Sequence variants of a minibinder against bacterial arsenate reductase

The target was a bacterial protein annotated as an arsenate reductase. Its sequence was: MSMQLICTKTCGTCRKAVALLEDKGIAFEYREYRKDPLSKEELLDVLRKLGVGPREVLRTRDANKLGLRGDESDAELIDLMAEHPMLLQRPIGIVGEKAALGRPPEALLEIV

The site consisted mostly of loops and adjoining helical turns and was rich in positively charged side chains. The binder was a helical miniprotein of 75 residues, with this starting sequence: SLFIAFLFFLVREIERPLNRAMPRIRRELRRRMGPRRAERVFKRIRMEKTSLMDDLDEPVYILAEEERERRRRNQ

In silico complex, binder last:
């Protein structure tokens, strides 16, 4: 199974993740999630595979720019993240029923 | 552009000492709390360091993309 890699081109960690996977010969499908956003259903599936709530993958800087106060429920955050793709922390790798947050990029190797 | 290359150089100069410090932090954690707990804590520290570096270099990647778009429009 090849990895789905959820990334964006302005993310330095994403660029390092691509370089790492290419160096290791690991096949992956690149998803530019700011142009091809995750649906709410896809987001829920990713969170389930990661084993975390939405707050653990929320980009605080972008949340602050939207005026989020930090008292949002998980359901509210999931809706906001589906509407505002920039809120999602990246890179995220997915292989079958496993997912990993690639911070640092070497964490992606854990699900290969 | 030379300016954007210089900005990336500056970001790398900040990252280099952080990278050198990481093994020292790992050793100190292992000494203070034992290897199992230290590895869990160190994994969190590596994640936070990665996110900090993103905060520094993302604006430079955005500027680089804007410069590319400007050049494409002027062709």
């Amino acid at each position: 199974m090849s990895m789905q890699l959820i990334c964006t081109k302005t993310c330095g960690t994403c660029r390092k993740a691509v370089a790492l996977l290419e160096d290791k010969g690991i096949a992956f499908e690149y998803r530019e999630y700011r142009k091809d956003p995750l649906s709410k259903e896809e987001l829920l599936d990713v969170l389930r595979k990661l084993g975390v709530g939405p707050r653990e993958v929320l980009r605080t800087r972008d949340a602050n720019k939207l005026g989020l106060r930090g008292d949002e429920s998980d359901a509210e955050l999931i809706d906001l993240m589906a509407e505002h793709p920039m809120l999602l922390q990246r890179p995220i790798g997915i292989v079958g029923e496993k997912a990993a947050l690639g911070r640092p990029p070497e964490a992606l190797l854990e699900i290969v | 552009s030379l300016f954007i290359a210089f900005l990336f150089f500056l970001v790398r100069e900040i990252e280099r000492p952080l990278n050198r410090a990481m093994p020292r932090i790992r050793r100190e954690l292992r000494r203070r709390m034992g290897p199992r707990r230290a590895e869990r804590v160190f994994k969190r520290i590596r994640m936070e360091k990665t996110s900090l570096m993103d905060d520094l270099d993302e604006p430079v990647y955005i500027l680089a993309e804007e410069e590319r778009e400007r050049r494409r429009r002027n062709q």

On the target, the site ran from the segment between Lys9 and Lys16, past Arg59, Arg61, Gln89 and Arg90, to Leu101, Arg103 and Pro104. The binder faced it mainly with its second helix. All structures and effects on binding were computed rather than measured, and may not hold in an experiment. Each variant was compared with the parent sequence, meaning the best design up to that point.

Glu65→Lys reversed the charge of a second-helix residue that lay against target Lys9 and formed a salt bridge with it. Predicted affinity decreased, and the mutation was dropped. The variant could not be placed reliably on the target, perhaps because an attraction to Lys9 had become a repulsion.

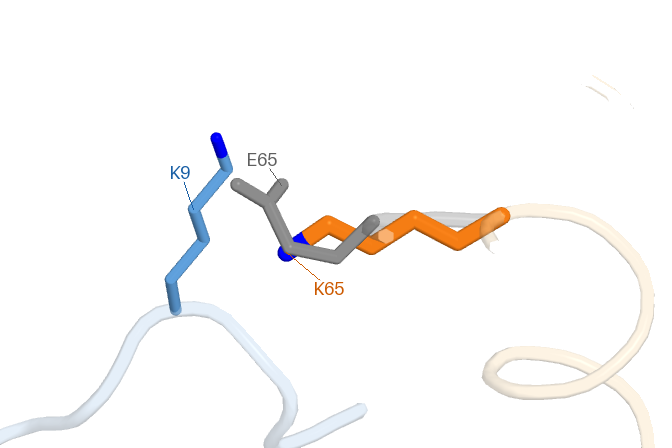
Binder Glu65→Lys beside target Lys9, with the old side chain in gray, the new one in orange and the target in blue. These views use one predicted model apiece and draw its polar contacts as dashes; only those that persist from model to model count as bonds in the text.

Arg46→Pro + Arg68→Lys changed one binder arginine that rested on target Pro104 and another with no lasting target contact. The pair decreased predicted affinity and gave no dependable binding geometry. Proline lacks the backbone hydrogen that a helix needs, making it the likelier cause, although neither mutation was tested alone.

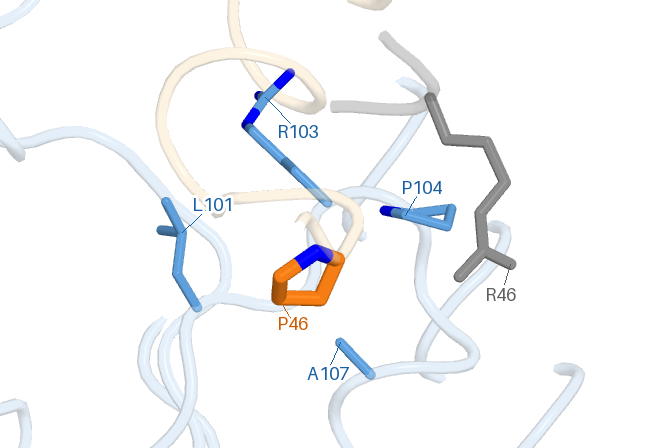
Binder Arg46→Pro, superimposed on the parent's pose, near target Leu101, Arg103, Pro104 and Ala107.

Arg46→Thr + Met47→Arg altered neighboring residues that touched target Pro104 and Arg103, respectively. Predicted affinity increased, and this variant became the parent sequence. Thr46 still met Pro104, while Arg47 lay against target Leu101 as well as Arg103. The long arginine side chain may have covered more of this surface, but the gain could not be assigned to either mutation.

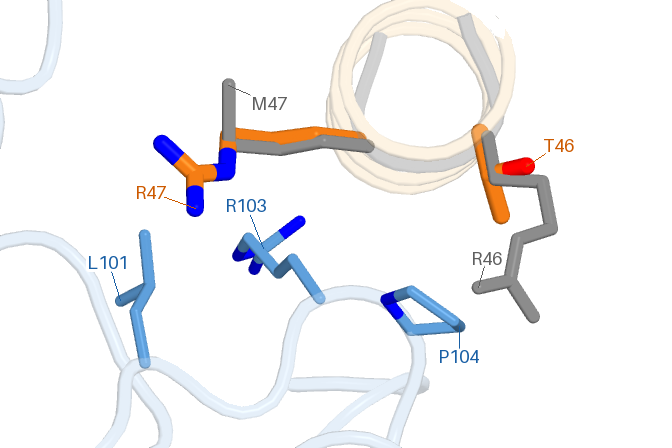
Binder Arg46→Thr + Met47→Arg with target Leu101, Arg103 and Pro104.

Asp54→Gln replaced a carboxylate that hydrogen-bonded to both the backbone and side chain of target Thr13 and formed a salt bridge with target Arg103. A large decrease in predicted affinity followed, and no reliable complex emerged. Glutamine is neutral and longer, so it probably matched neither the charge nor the spacing of these partners.

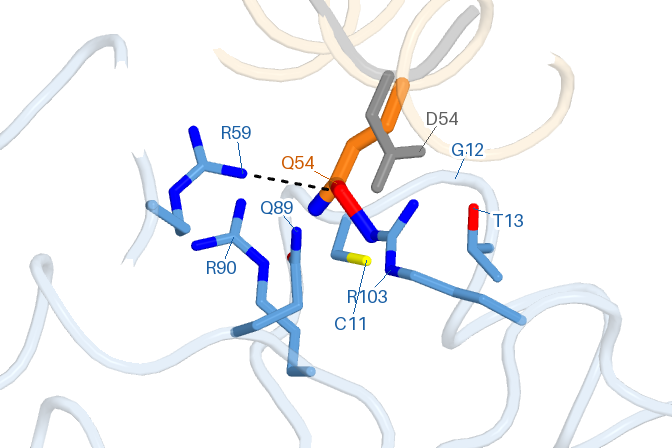
Binder Asp54→Gln among target residues including Thr13, Arg59, Arg90 and Arg103.

Glu65→Ala shortened a side chain that, in the current parent sequence, touched target Lys9 and paired with target Arg15. Predicted affinity decreased, and the binder's placement became uncertain. Since removing the charge was unfavorable, as reversing it had been, the acid itself appeared useful at this basic edge of the site.

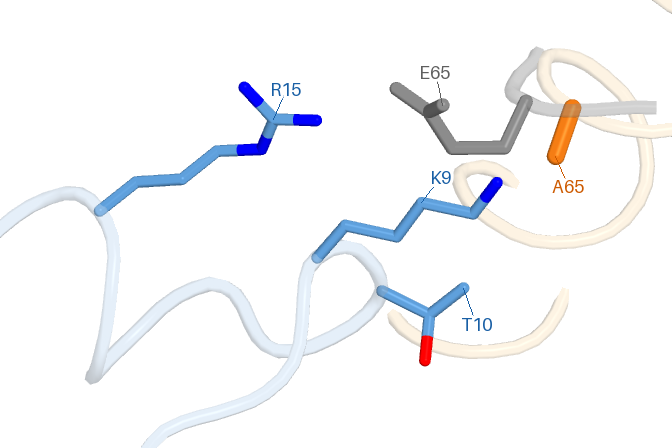
Binder Glu65→Ala near target Lys9, Thr10 and Arg15.

Tyr61→Phe removed the hydroxyl from a ring lying across target Thr10, Gly12 and Arg15. Predicted affinity was essentially unchanged, and tyrosine was retained. Phenylalanine touched the same residues, suggesting that the ring supplied the packing and the hydroxyl added little.

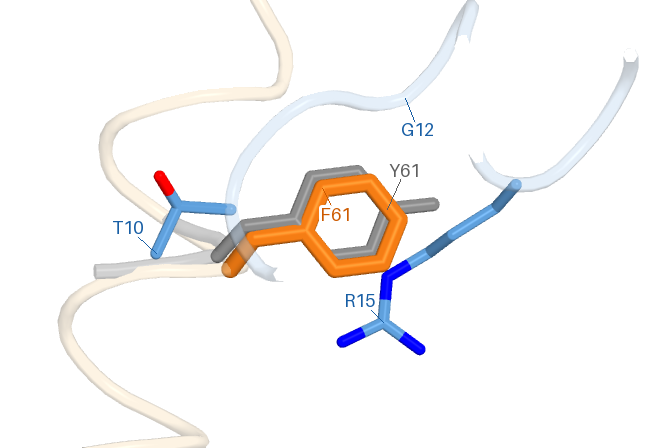
Binder Tyr61→Phe with target Thr10, Gly12 and Arg15.

Ala21→Leu enlarged a first-helix residue that had no persistent contact with the target. It increased predicted affinity and was carried forward. Leu21 made no persistent contact either, but binder Thr50 gained a hydrogen bond to target Arg103 and ceased to lean on target Thr13. Leucine may have improved packing within the binder, though the contacts did not establish a cause.

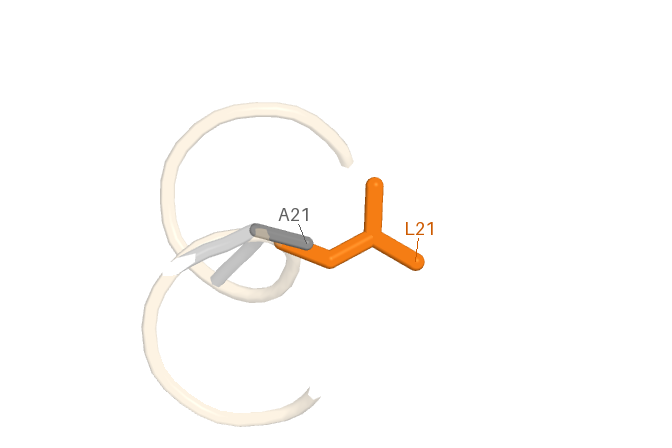
Binder Ala21→Leu, with no target residue near enough to be shown.

Asp54→Gln + Ile62→His changed the aspartate linking target Thr13 and Arg103, along with an isoleucine that sat against target Thr10. Predicted affinity decreased sharply, with no trustworthy arrangement of the two proteins. Asp54→Gln had already caused a large loss alone, so the variant revealed little about histidine at position 62.

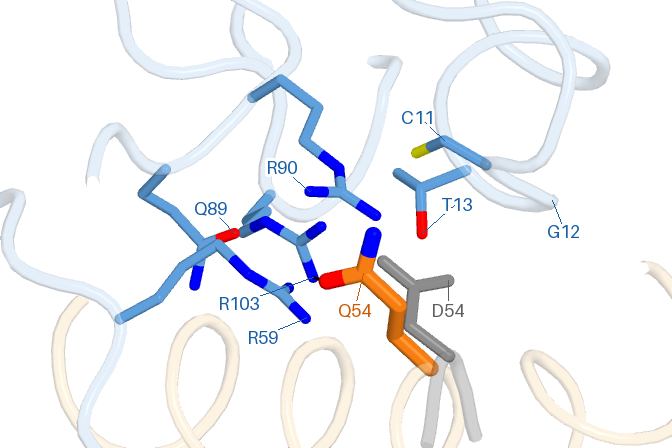
The Asp54→Gln mutation of the binder pair, near target residues including Thr13, Gln89 and Arg103.

Asp54→Thr put a short, hydroxyl-bearing side chain in place of the acid bound to target Thr13 and Arg103. The decrease in predicted affinity was large, and the complex was poorly defined. Being small and polar was evidently insufficient, which pointed to a need for the carboxylate.

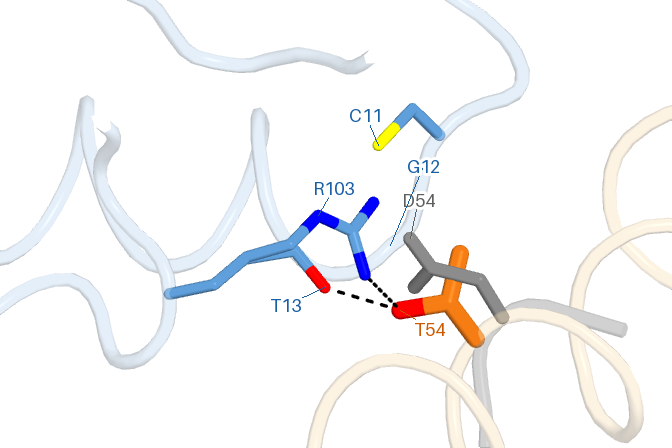
Binder Asp54→Thr with target Cys11, Gly12, Thr13 and Arg103.

Asp57→Gly removed a second-helix side chain that only grazed target Gly12. Predicted affinity decreased steeply. Gly57 had no stable target contact, and hydrogen bonds from binder Thr50 to target Arg103 and from binder Ser51 to target Gln89 were lost. Thr50 regained its contact with target Thr13, and the backbone of binder Asp55 bonded to target Arg61. Flexible glycine may have loosened the helix amid the binding residues, and the lost negative charge may also have mattered.

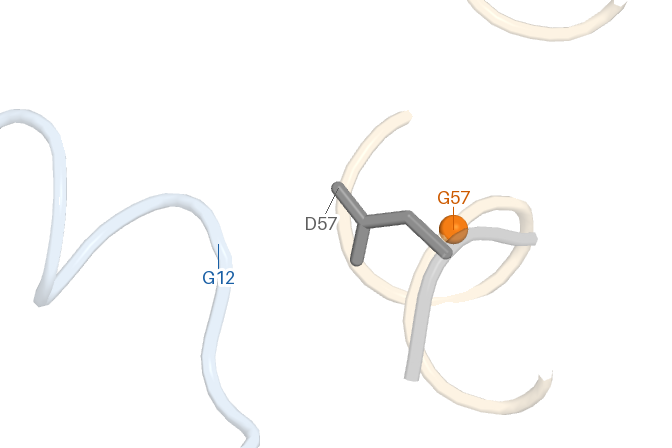
Binder Asp57→Gly beside target Gly12.

Thr50→Gln + Asp54→Tyr replaced two partners of target Arg103: the threonine that lay against it and hydrogen-bonded to it, and the aspartate that bridged it to target Thr13. Together they greatly decreased predicted affinity, leaving no credible binding mode. A bulky neutral ring was probably a poor substitute for the carboxylate, and any separate effect of Gln50 was obscured.

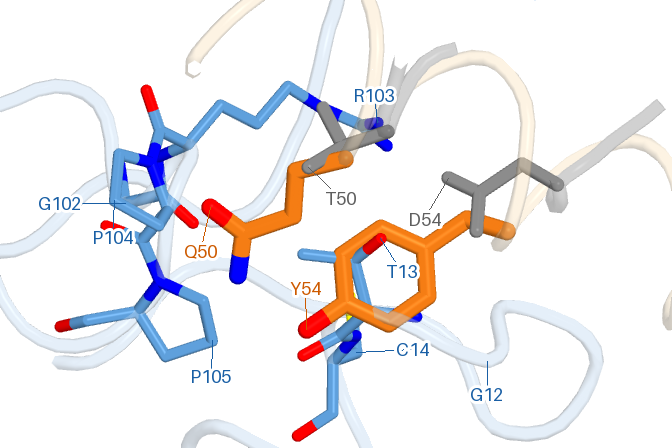
Binder Thr50→Gln + Asp54→Tyr, overlaid on the parent's pose, near target residues including Thr13, Arg103 and Pro104.

Arg47→Pro + Asp57→Leu changed the arginine lying along target Leu101 and Arg103 and the aspartate at the margin of target Gly12. Predicted affinity decreased markedly, and the binder's position could not be settled. Proline plausibly distorted the second helix, while the loss of Asp57 may have added to the cost.

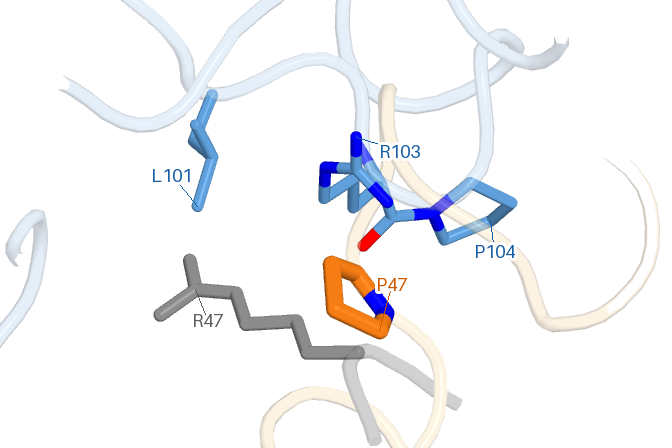
Binder Arg47→Pro, placed on the parent's pose, with target Leu101, Arg103 and Pro104.

Asp54→Glu + Asp55→Asn lengthened the acid held by target Thr13 and Arg103 and neutralized the one paired with target Arg61. The result was a decrease in predicted affinity. Glu54 formed salt bridges with target Arg59, Arg90 and Arg103 but no hydrogen bonds to Thr13, and Asn55 merely rested against Arg61. Binder Arg47 lost its contact with Arg103, and binder Thr50 its hydrogen bonds to it. Keeping the charge at position 54 may explain why the loss was milder than with neutral replacements, but the added salt bridges did not appear to offset what the pair gave up.

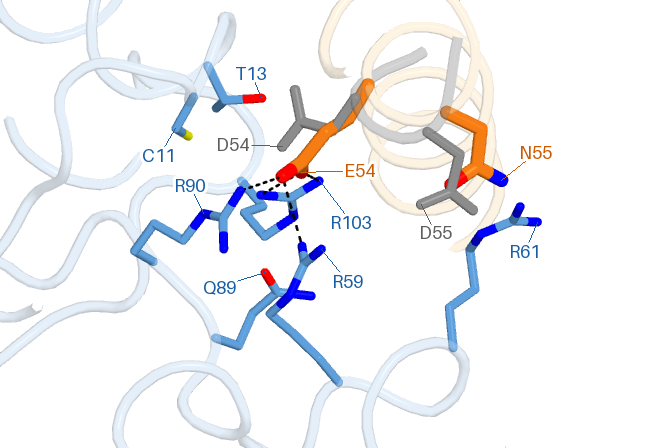
Binder Asp54→Glu + Asp55→Asn among target residues including Thr13, Arg59, Arg61, Arg90 and Arg103.

Arg47→Lys + Tyr61→Leu exchanged the arginine on target Leu101 and Arg103 and the ring covering target Thr10, Gly12 and Arg15. Predicted affinity showed a large decrease. Lys47 only brushed target Glu56, Leu101 and Arg103, while Leu61 touched target Thr10, Cys11 and Arg15 but no longer Gly12. Binder Thr50 and Ser51 also lost their hydrogen bonds to the target. A flat ring may fit over a glycine better than branched leucine does, although both mutations could have contributed.

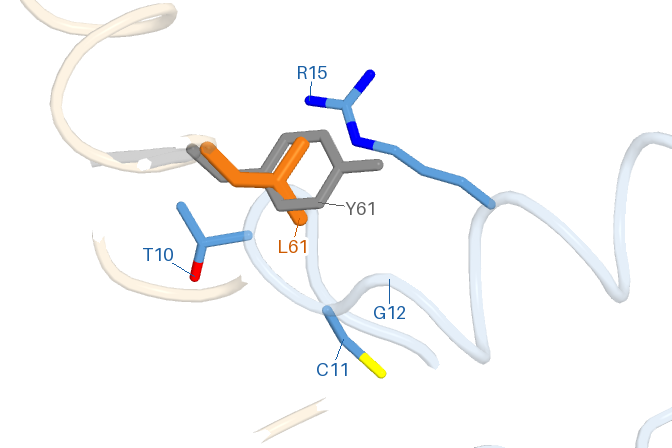
Binder Tyr61→Leu with target Thr10, Cys11, Gly12 and Arg15.

Asp57→Ala placed a helix-favoring residue where aspartate had skimmed target Gly12. Predicted affinity decreased, though less than with glycine. Ala57 held no regular target contact, and binder Thr50 traded its hydrogen bonds to target Arg103 for contact with target Thr13. Helix stability could account for the difference from glycine, and the remaining loss may have reflected longer-range attraction between the acid and the basic site.

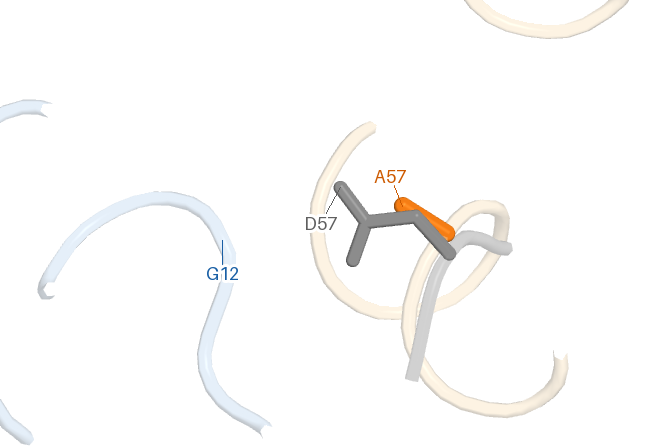
Binder Asp57→Ala beside target Gly12.

Arg47→Lys, made alone, preserved the charge of the residue touching target Leu101 and Arg103. This mutation decreased predicted affinity. Lys47 kept only the Leu101 contact, binder Thr50 lost a hydrogen bond to Arg103, and binder Ser51 lost its bond to target Gln89. Arginine's reach and flat end group therefore seemed to offer something beyond charge. The larger loss when Tyr61→Leu was also present suggested that removing the ring carried its own cost.

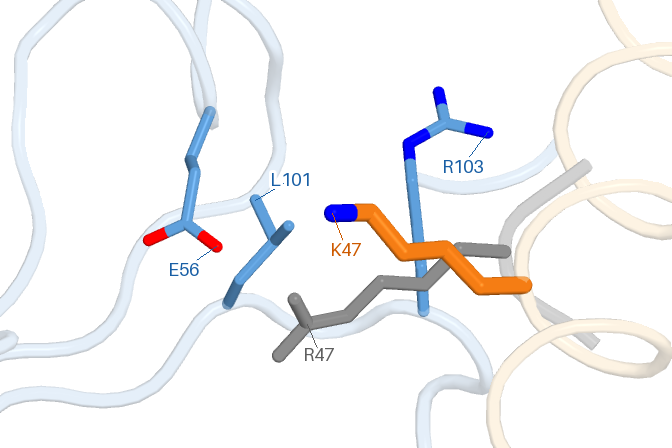
Binder Arg47→Lys near target Glu56, Leu101 and Arg103.

Glu15→Lys + Glu58→Tyr replaced a first-helix glutamate that paired with target Lys16 and a second-helix glutamate that formed salt bridges with target Arg59 and Arg90. Predicted affinity decreased greatly, and the variant had no well-defined position on the target. Lys15 may have repelled target Lys16, and a neutral tyrosine probably could not balance the two arginines, but the effects of the two mutations were not separated.

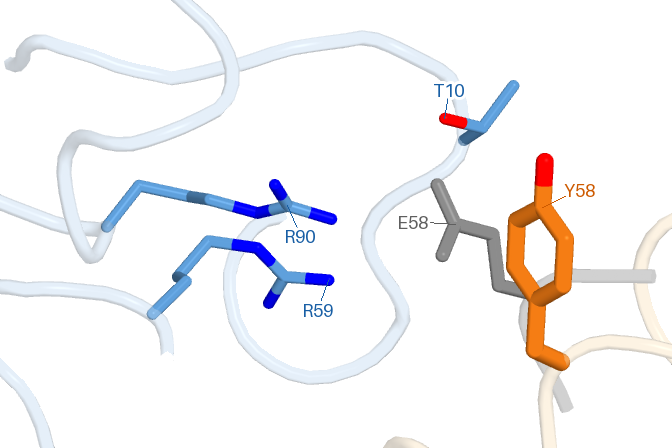
Binder Glu58→Tyr near target Thr10, Arg59 and Arg90.

Ser51→Tyr put a large aromatic side chain in place of a small one that hydrogen-bonded to target Gln89. Predicted affinity increased, and the mutation was kept. Tyr51 lay against both Gln89 and target Arg103, and this broader contact probably outweighed the lost hydrogen bond.

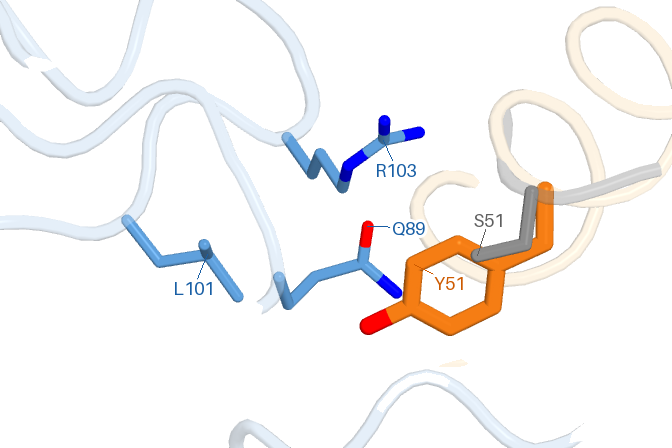
Binder Ser51→Tyr with target Gln89, Leu101 and Arg103.

The best design overall carried Ala21→Leu + Arg46→Thr + Met47→Arg + Ser51→Tyr. It showed a large increase in predicted affinity over the starting design, and its interface was modelled with confidence. Its sequence was: SLFIAFLFFLVREIERPLNRLMPRIRRELRRRMGPRRAERVFKRITREKTYLMDDLDEPVYILAEEERERRRRNQ

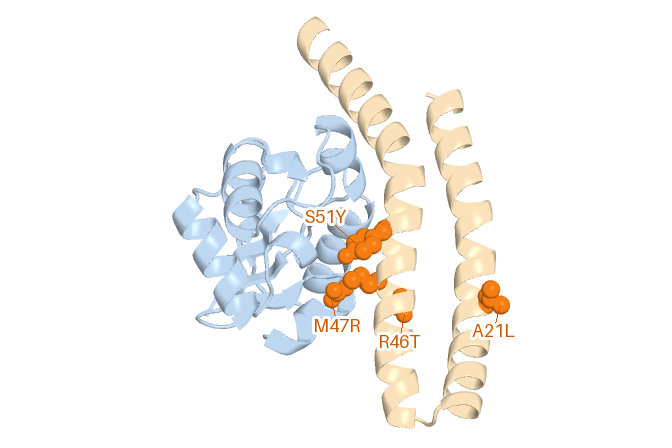
The whole final complex, with the target in pale blue, the binder in pale orange and the side chains that differ from the start as orange spheres.

Taken together, the predictions favored a helix that presented acidic side chains to this basic site. Binder Asp54 appeared central, with a short carboxylate joining target Thr13 and Arg103, and every variant that replaced it had lower predicted affinity. Around it, binder Asp55 paired with target Arg61, binder Glu58 with target Arg59 and Arg90, and binder Glu15 with target Lys16, although these three acids were changed only alongside other mutations. Binder Asp57 and Glu65 were also preferred over the replacements tried, even though neither held a steady contact in the final complex.

On either side of the central acids, the predictions favored broad packing surfaces: tyrosine at binder position 51 against target Gln89 and Arg103, and tyrosine or phenylalanine at position 61 over target Thr10, Gly12 and Arg15. Arginine was preferred to lysine at binder position 47, beside target Leu101. Binder Thr46 and Thr50 covered target Pro104, with Thr50 also hydrogen-bonding to Arg103, and binder Ile62 rested on target Thr10. Away from the interface, leucine was preferred to alanine at binder position 21. The predictions argued against neutralizing or reversing the acids, giving up the ring at position 61, and placing proline or glycine in the binding helix.